# A nanobody on the helices of a DUF5082 protein

The surface this nanobody covers lies along helices of a DUF5082 domain-containing protein from Bacillaceae. Asparagines and charged side chains share it with tyrosines, leucines and isoleucines.

Target sequence: MSNTNVHGLLRWKKELNAEIKRLDKELVDLTKEIDNVRTRYSAAEKAFIQYRNETISQEFVTPLSVQLNELNNKYDALLIVNEQKKTAITSILETVDSIINGYFTN

Starting nanobody: QLQLQESGPGLVKPSETLSLTCTVSGGSVKNKNLYWGWIRQPPGKGLEWIGHIYGGTNTEYNPSLENRVTISVDTSKNQFSLKLSSVTAADTAVYYCARSDTEYNPGDHRGQGTLVTVSS

The predicted pose of the binder on its target:
Amino acid sequence: MSNTNVHGLLRWKKELNAEIKRLDKELVDLTKEIDNVRTRYSAAEKAFIQYRNETISQEFVTPLSVQLNELNNKYDALLIVNEQKKTAITSILETVDSIINGYFTN
Amino acid sequence: QLQLQESGPGLVKPSETLSLTCTVSGGSVKNKNLYWGWIRQPPGKGLEWIGHIYGGTNTEYNPSLENRVTISVDTSKNQFSLKLSSVTAADTAVYYCARSDTEYNPGDHRGQGTLVTVSS
Repeated sequence: MSNTNVHGLLRWKKELNAEIKRLDKELVDLTKEIDNVRTRYSAAEKAFIQYRNETISQEFVTPLSVQLNELNNKYDALLIVNEQKKTAITSILETVDSIINGYFTN
Repeated sequence: QLQLQESGPGLVKPSETLSLTCTVSGGSVKNKNLYWGWIRQPPGKGLEWIGHIYGGTNTEYNPSLENRVTISVDTSKNQFSLKLSSVTAADTAVYYCARSDTEYNPGDHRGQGTLVTVSS
């Protein structure tokens, strides 16, 4: 295997590792969105308990609860897809490492 | 769609450990943004929060039970579990597993429940 071929595999390895980081970042970003909505829900729930105003429940607590459920369903779906992609990428990286190691030991 | 199903023995002897498992489908116990918990309802009484696990490792338990309760997660089976040690007749109840989007609203999504009787 030539230096050009090894350079191509090393570059692809970097790209594959960057893709793993991107997939992890998608989950981190969704967690931040969930945390933001959960904080708003918690504040609205506390306000409802203190004032017992049904408008707070109907216009703020309930819609925020629905939004949290939808975001967590999205998170579950994204988690499954991203774990499948990362497993595939990790298998490719293992093969690329074996090829590169074979070049340097011969 | 999310489904929660309790499983475990329906009869437990006094002083033994009550052990229940919740199998989750249509969702993932790996979702660290959720609260995975247990509630119970003794005959003729209201619902009682037992505890939950959040973020995969953070447990909170009802102070009245905390010395006897352990909640754990098995991500490989998509399950979470309750162990309640040293049971008495007072622990006879319908037990529900639950998924909650917040810590303040236990039982947002709960299973059908399973009756556990503590009797000699």

All structures and binding outcomes here come from computed models, not measurements. Numbering is sequential along each chain and follows no antibody scheme. Each variant makes one replacement in the parent sequence, the best design so far, and is compared with it.

## CDR1 and the surface around target D76

Binder G27 only grazes target D76. Is binding diminished in the G27→D variant?

Prediction: Yes, greatly. The model finds no reliable placement for the nanobody, possibly because the new carboxylate repels that of target D76.

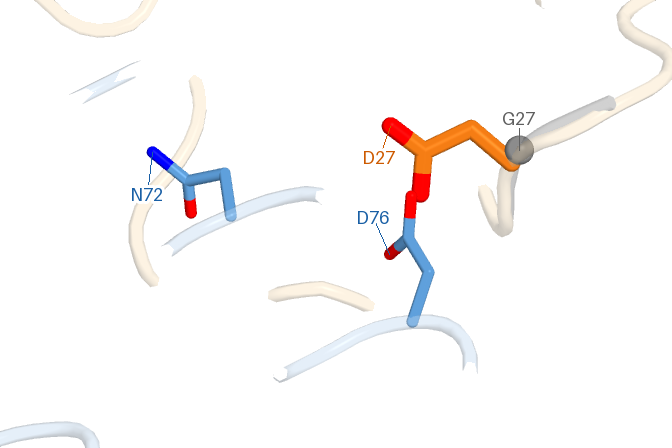
G27→D overlaid on the parent's pose near target N72 and D76, with the old residue gray, the new one orange and target residues blue. Throughout, dashed lines are the polar contacts of just the one model drawn; the text goes by what most predictions agree on, which may be fewer bonds.

Binder K30 brushes target L79. Would K30→R be a gain or a loss for binding?

Prediction: Neither one. Arginine rests against target L79 and E83 and forms a salt bridge with the latter, but binder H109 loses its hydrogen bond to target N69. These changes may cancel, and the parent sequence keeps lysine.

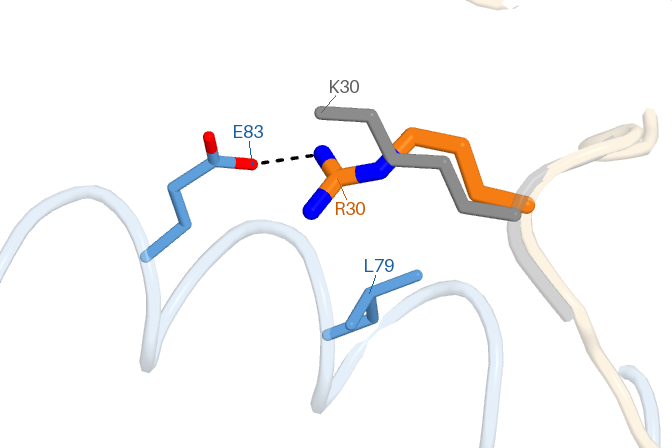
K30→R beside target L79 and E83.

Binder N31 hydrogen-bonds to target N72 and D76 and lies against Y75. Which direction does binding move with N31→K?

Prediction: Sharply downward, with no dependable pose. Lysine probably cannot stand in for a short amide that both donates and accepts hydrogen bonds.

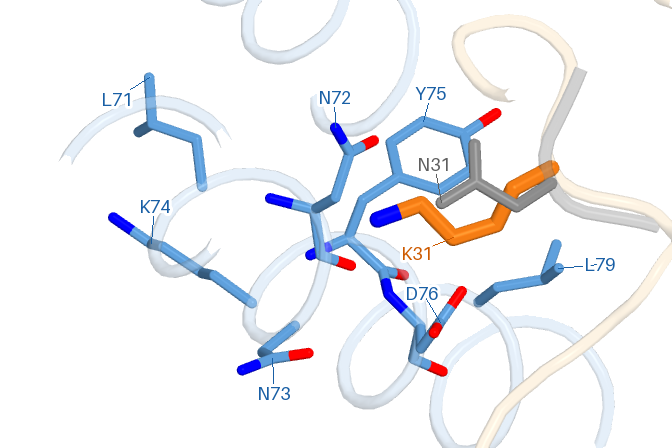
N31→K overlaid on the parent's pose near target N72, Y75 and D76.

Binder L34 leans on target N72. Is L34→H a better binder, a worse binder or equivalent?

Prediction: A far worse binder, and its position on the target is uncertain. A flat, polar ring may fit poorly where leucine's branched hydrocarbon sits.

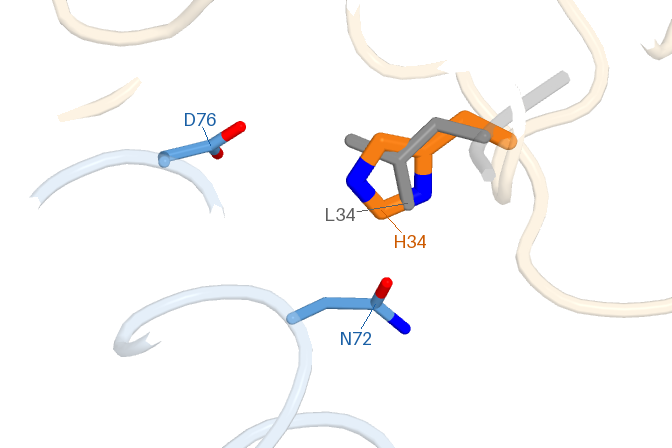
L34→H near target N72 and D76.

Binder S28 makes only glancing contact with target D76 and L79. Does S28→L tighten or loosen the modelled complex?

Prediction: It tightens the complex greatly. Leucine nestles against target D76, L79 and I80, with a backbone hydrogen bond to D76, and binder K30 settles onto target L79. Covering this largely nonpolar patch likely explains the gain. S28→L joins the parent sequence.

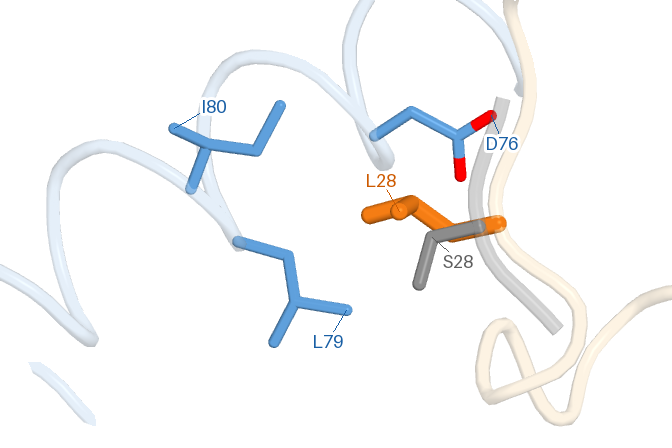
S28→L beside target D76, L79 and I80.

Binder N31 still bonds to target N72 and D76 beside Y75. How does predicted affinity change with N31→V?

Prediction: It falls steeply, and no clear binding arrangement emerges. Valine is close to asparagine in size, so the likely problem is that its side chain cannot form hydrogen bonds.

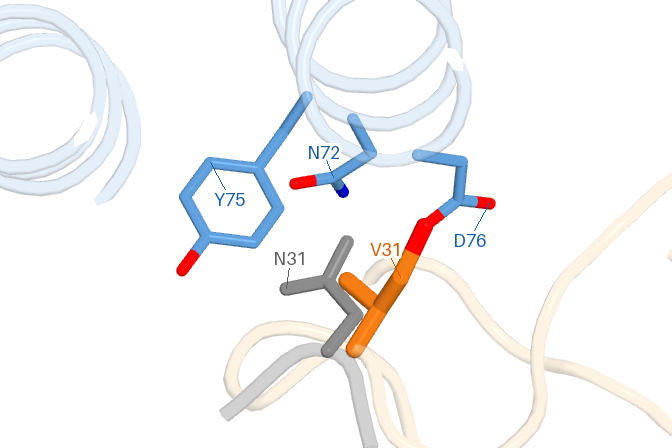
N31→V near target N72, Y75 and D76.

## The base of CDR3 and the CDR1 loop

Binder R99, in CDR3, hydrogen-bonds to target N69. Is binding diminished in the R99→T variant?

Prediction: Yes, severely, and the model cannot settle on a pose. Threonine is probably too short to make the bond that arginine supplies.

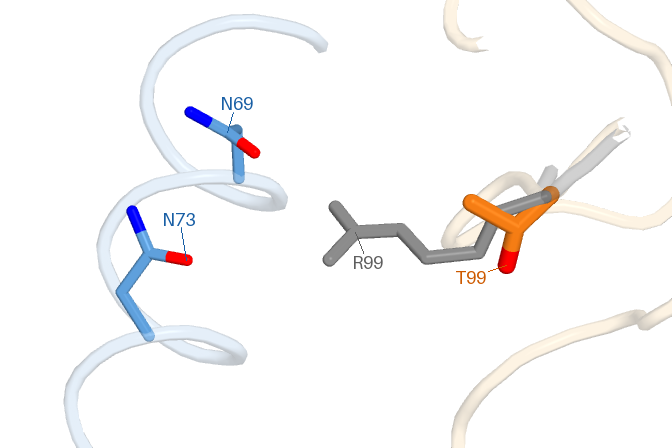
R99→T overlaid on the parent's pose near target N69 and N73.

Binder K32, in CDR1, has no consistent contact with the target. Would K32→I be a gain or a loss for binding?

Prediction: A gain. Isoleucine only skims target T31 and Y75, and binder D101 loses a hydrogen bond to the backbone of target N69, so the contacts do not explain the improvement. K32→I is carried forward alongside S28→L.

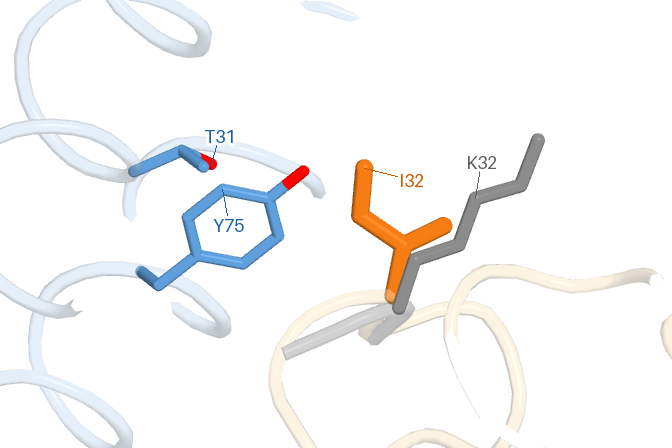
K32→I beside target T31 and Y75.

Binder G27 remains just within reach of target D76. Which direction does binding move with G27→N?

Prediction: Nowhere; it stays about flat. Asparagine hydrogen-bonds to target N73 and D76, binder N31 gains a bond to the backbone of target N72, and binder N105 switches its bond from target Y41 to E45. A side chain seems to fit here, suggesting that aspartate's trouble is its charge. The parent sequence keeps glycine.

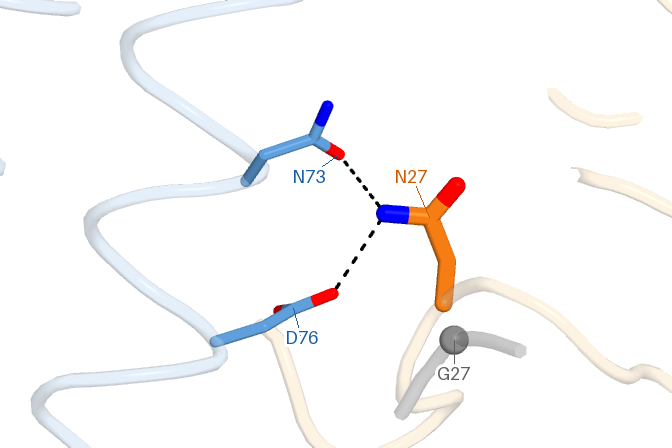
G27→N beside target N73 and D76.

Besides bonding to target N72 and D76, binder N31 touches the ring of target Y75. Is N31→L a better binder, a worse binder or equivalent?

Prediction: A much worse binder, without a trustworthy pose. Any nonpolar contact leucine could offer apparently fails to make up for the missing amide.

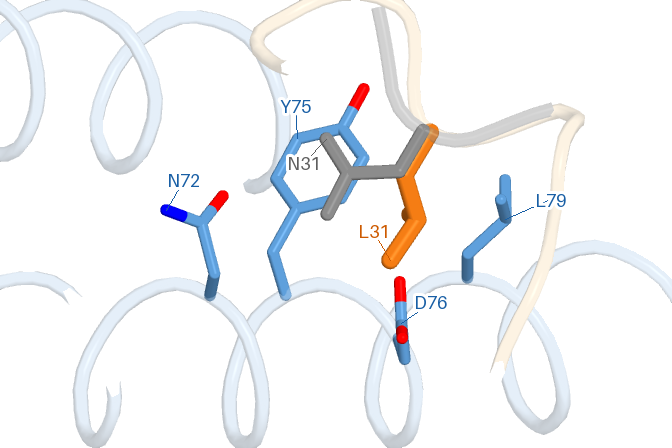
N31→L overlaid on the parent's pose near target N72, Y75, D76 and L79.

N31→P puts a cyclic residue where the binder's asparagine meets target N72, Y75 and D76. Does it tighten or loosen the modelled complex?

Prediction: It loosens the complex greatly, leaving the pose unresolved. Proline lacks the side-chain amide and may also distort the loop.

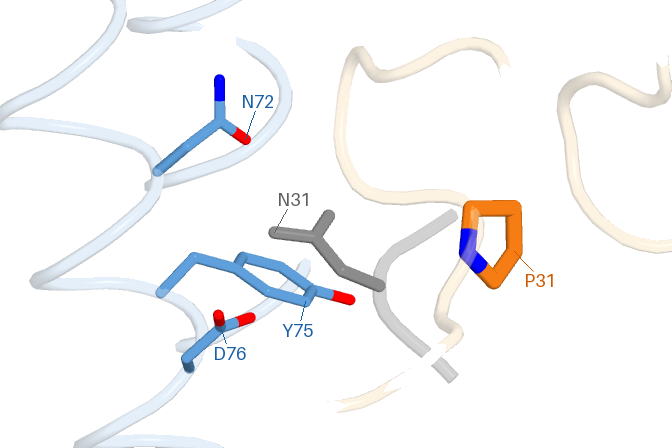
N31→P overlaid on the parent's pose near target N72, Y75 and D76.

## The edges of the interface

Binder L28 lies against target D76, L79 and I80. How does predicted affinity change with the reversion L28→S?

Prediction: It falls. Serine scarcely reaches target D76 and L79, and binder K30 no longer rests on L79, which supports the idea that leucine's bulk matters.

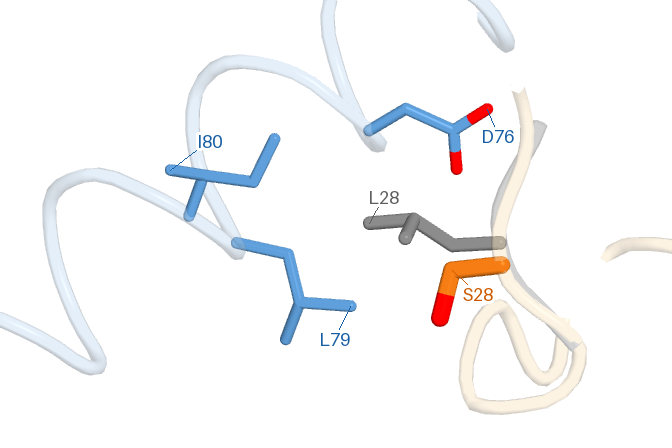
L28→S beside target D76, L79 and I80.

Binder Y104, in CDR3, sits against target S42. Is binding diminished in the Y104→F variant?

Prediction: No, it is essentially undiminished. Phenylalanine keeps no regular contact with the target, so the hydroxyl and the contact with target S42 seem to contribute little. Tyrosine stays in the parent sequence.

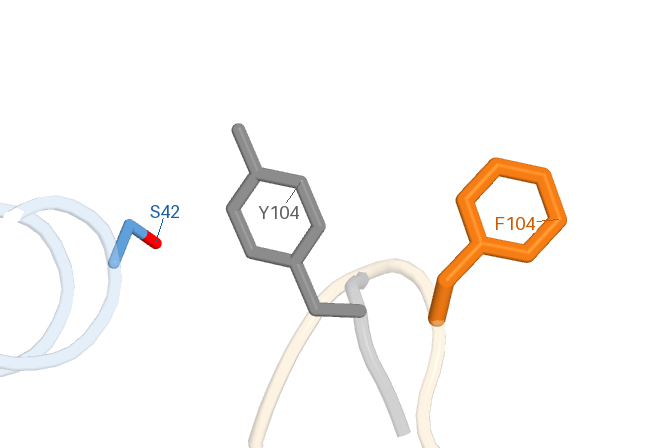
Y104→F near target S42.

## CDR1 across the helices

Binder N31 retains its contacts with target N72, Y75 and D76. With L28 and I32 now in the parent sequence, would N31→K be a gain or a loss for binding?

Prediction: A large loss, again with no reliable placement. The improvements nearby apparently do not relieve the need for asparagine.

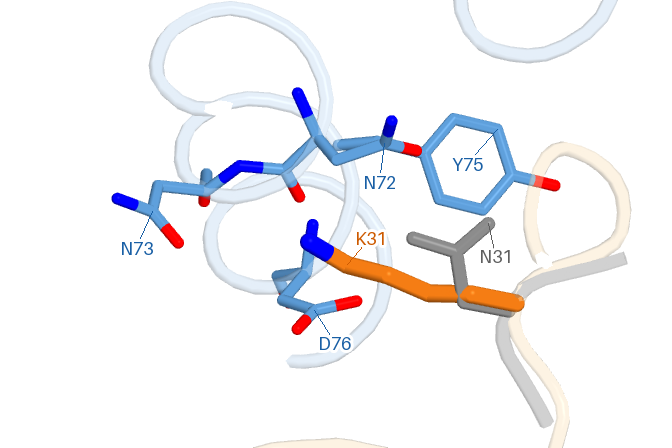
N31→K overlaid on the parent's pose near target N72, N73, Y75 and D76.

Binder N33 hydrogen-bonds to target T31, fits against T31 and I34, and has a backbone hydrogen bond to target R38. Which direction does binding move with N33→L?

Prediction: Far downward, and the pose becomes uncertain. Leucine cannot supply the side-chain bond to target T31, which may help hold the loop on this helix.

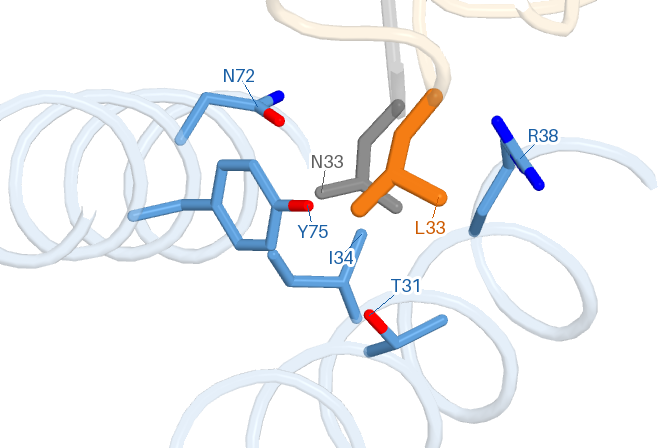
N33→L near target T31, I34, R38, N72 and Y75.

Binder L28 covers target D76, L79 and I80. Is L28→E a better binder, a worse binder or equivalent?

Prediction: A far worse binder. Glutamate touches the same residues, though binder K30 loses its contact with target L79. A negative charge is probably costly against nonpolar side chains, especially with target D76 alongside.

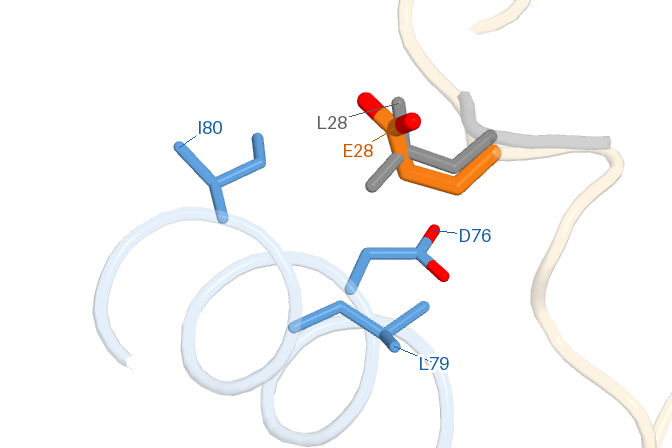
L28→E beside target D76, L79 and I80.

L28→K brings a positive charge to where the binder's leucine meets target D76, L79 and I80. Does it tighten or loosen the modelled complex?

Prediction: It loosens the complex, though less than glutamate does. Lysine reaches the same residues and should escape repulsion by target D76, but its charged tip likely suits the patch less well than leucine does.

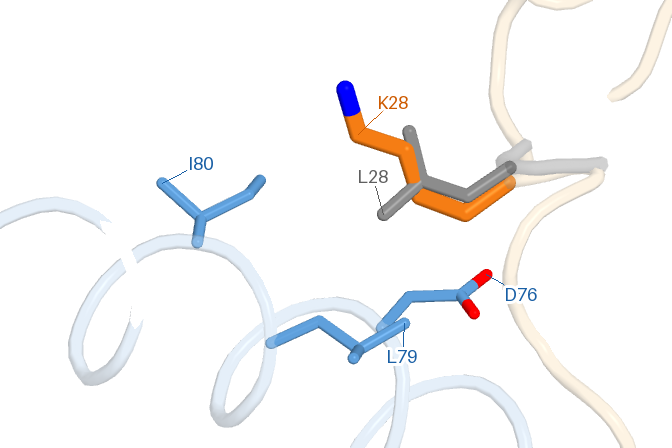
L28→K beside target D76, L79 and I80.

Binder N31 bonds to target N72 and the acidic D76, next to Y75. How does predicted affinity change with N31→R?

Prediction: It drops sharply, and no convincing pose appears. Arginine could in principle pair with aspartate, but it is probably too long to reproduce asparagine's bonding geometry.

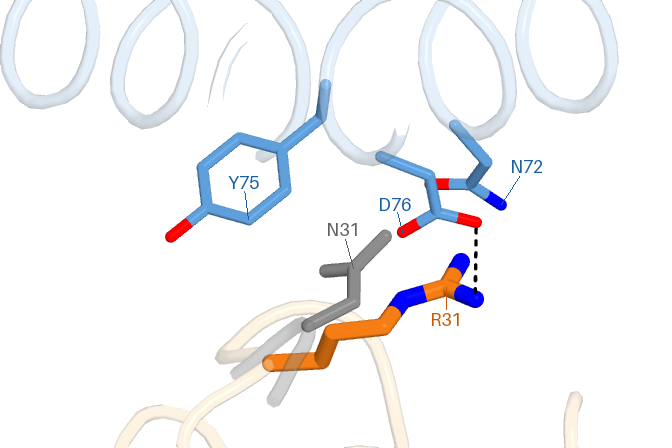
N31→R near target N72, Y75 and D76.

## CDR3 and the surface around target L68

Binder D101 lightly touches target R38, L68, N69 and N72. Is binding diminished in the D101→F variant?

Prediction: No; it is enhanced. Phenylalanine lodges against target Y41, S65, L68 and N69, and binder N105 gains a hydrogen bond to target E45. The ring likely covers a partly nonpolar surface that aspartate leaves open. D101→F joins the parent sequence.

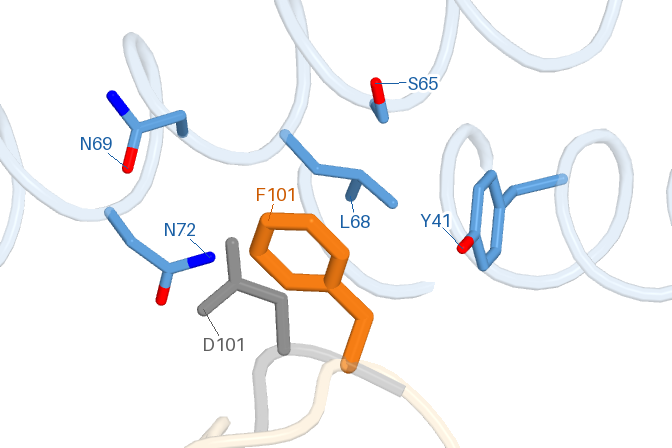
D101→F beside target Y41, S65, L68, N69 and N72.

## The whole interface

The best design combines S28→L/K32→I/D101→F. It is predicted to bind far better than the starting nanobody, and its interface is modelled with confidence.

Best design: QLQLQESGPGLVKPSETLSLTCTVSGGLVKNINLYWGWIRQPPGKGLEWIGHIYGGTNTEYNPSLENRVTISVDTSKNQFSLKLSSVTAADTAVYYCARSFTEYNPGDHRGQGTLVTVSS

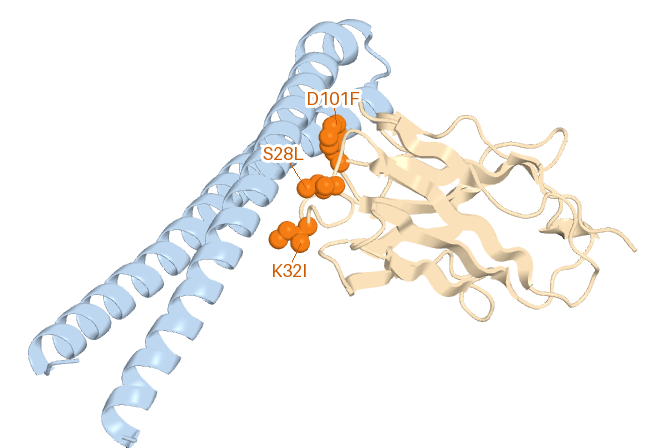
The whole complex, with the target pale blue, the binder pale orange and the side chains from S28→L/K32→I/D101→F as orange spheres.

The predictions favor a binder with closely fitted polar contacts flanked by nonpolar ones. The polar set consists of binder N31 at target N72 and D76, binder N33 at target T31, and binder R99 at target N69. Position 31 looks especially strict, since lysine, arginine, valine, leucine and proline all bring large predicted losses.

Around these, the models favor leucine at binder position 28 for target L79 and I80, leucine at 34 against target N72, and phenylalanine at 101 for target Y41 and L68. Isoleucine at binder position 32 also helps, for unclear reasons. Positions 30 and 104 tolerate the conservative replacements tried, and 27 accepts asparagine, although its added hydrogen bonds bring no predicted gain.

The predictions argue against replacing the binder's polar set, putting histidine at 34, or using serine or lysine at 28. They also strongly disfavor an acidic side chain at binder position 27 or 28, next to target D76.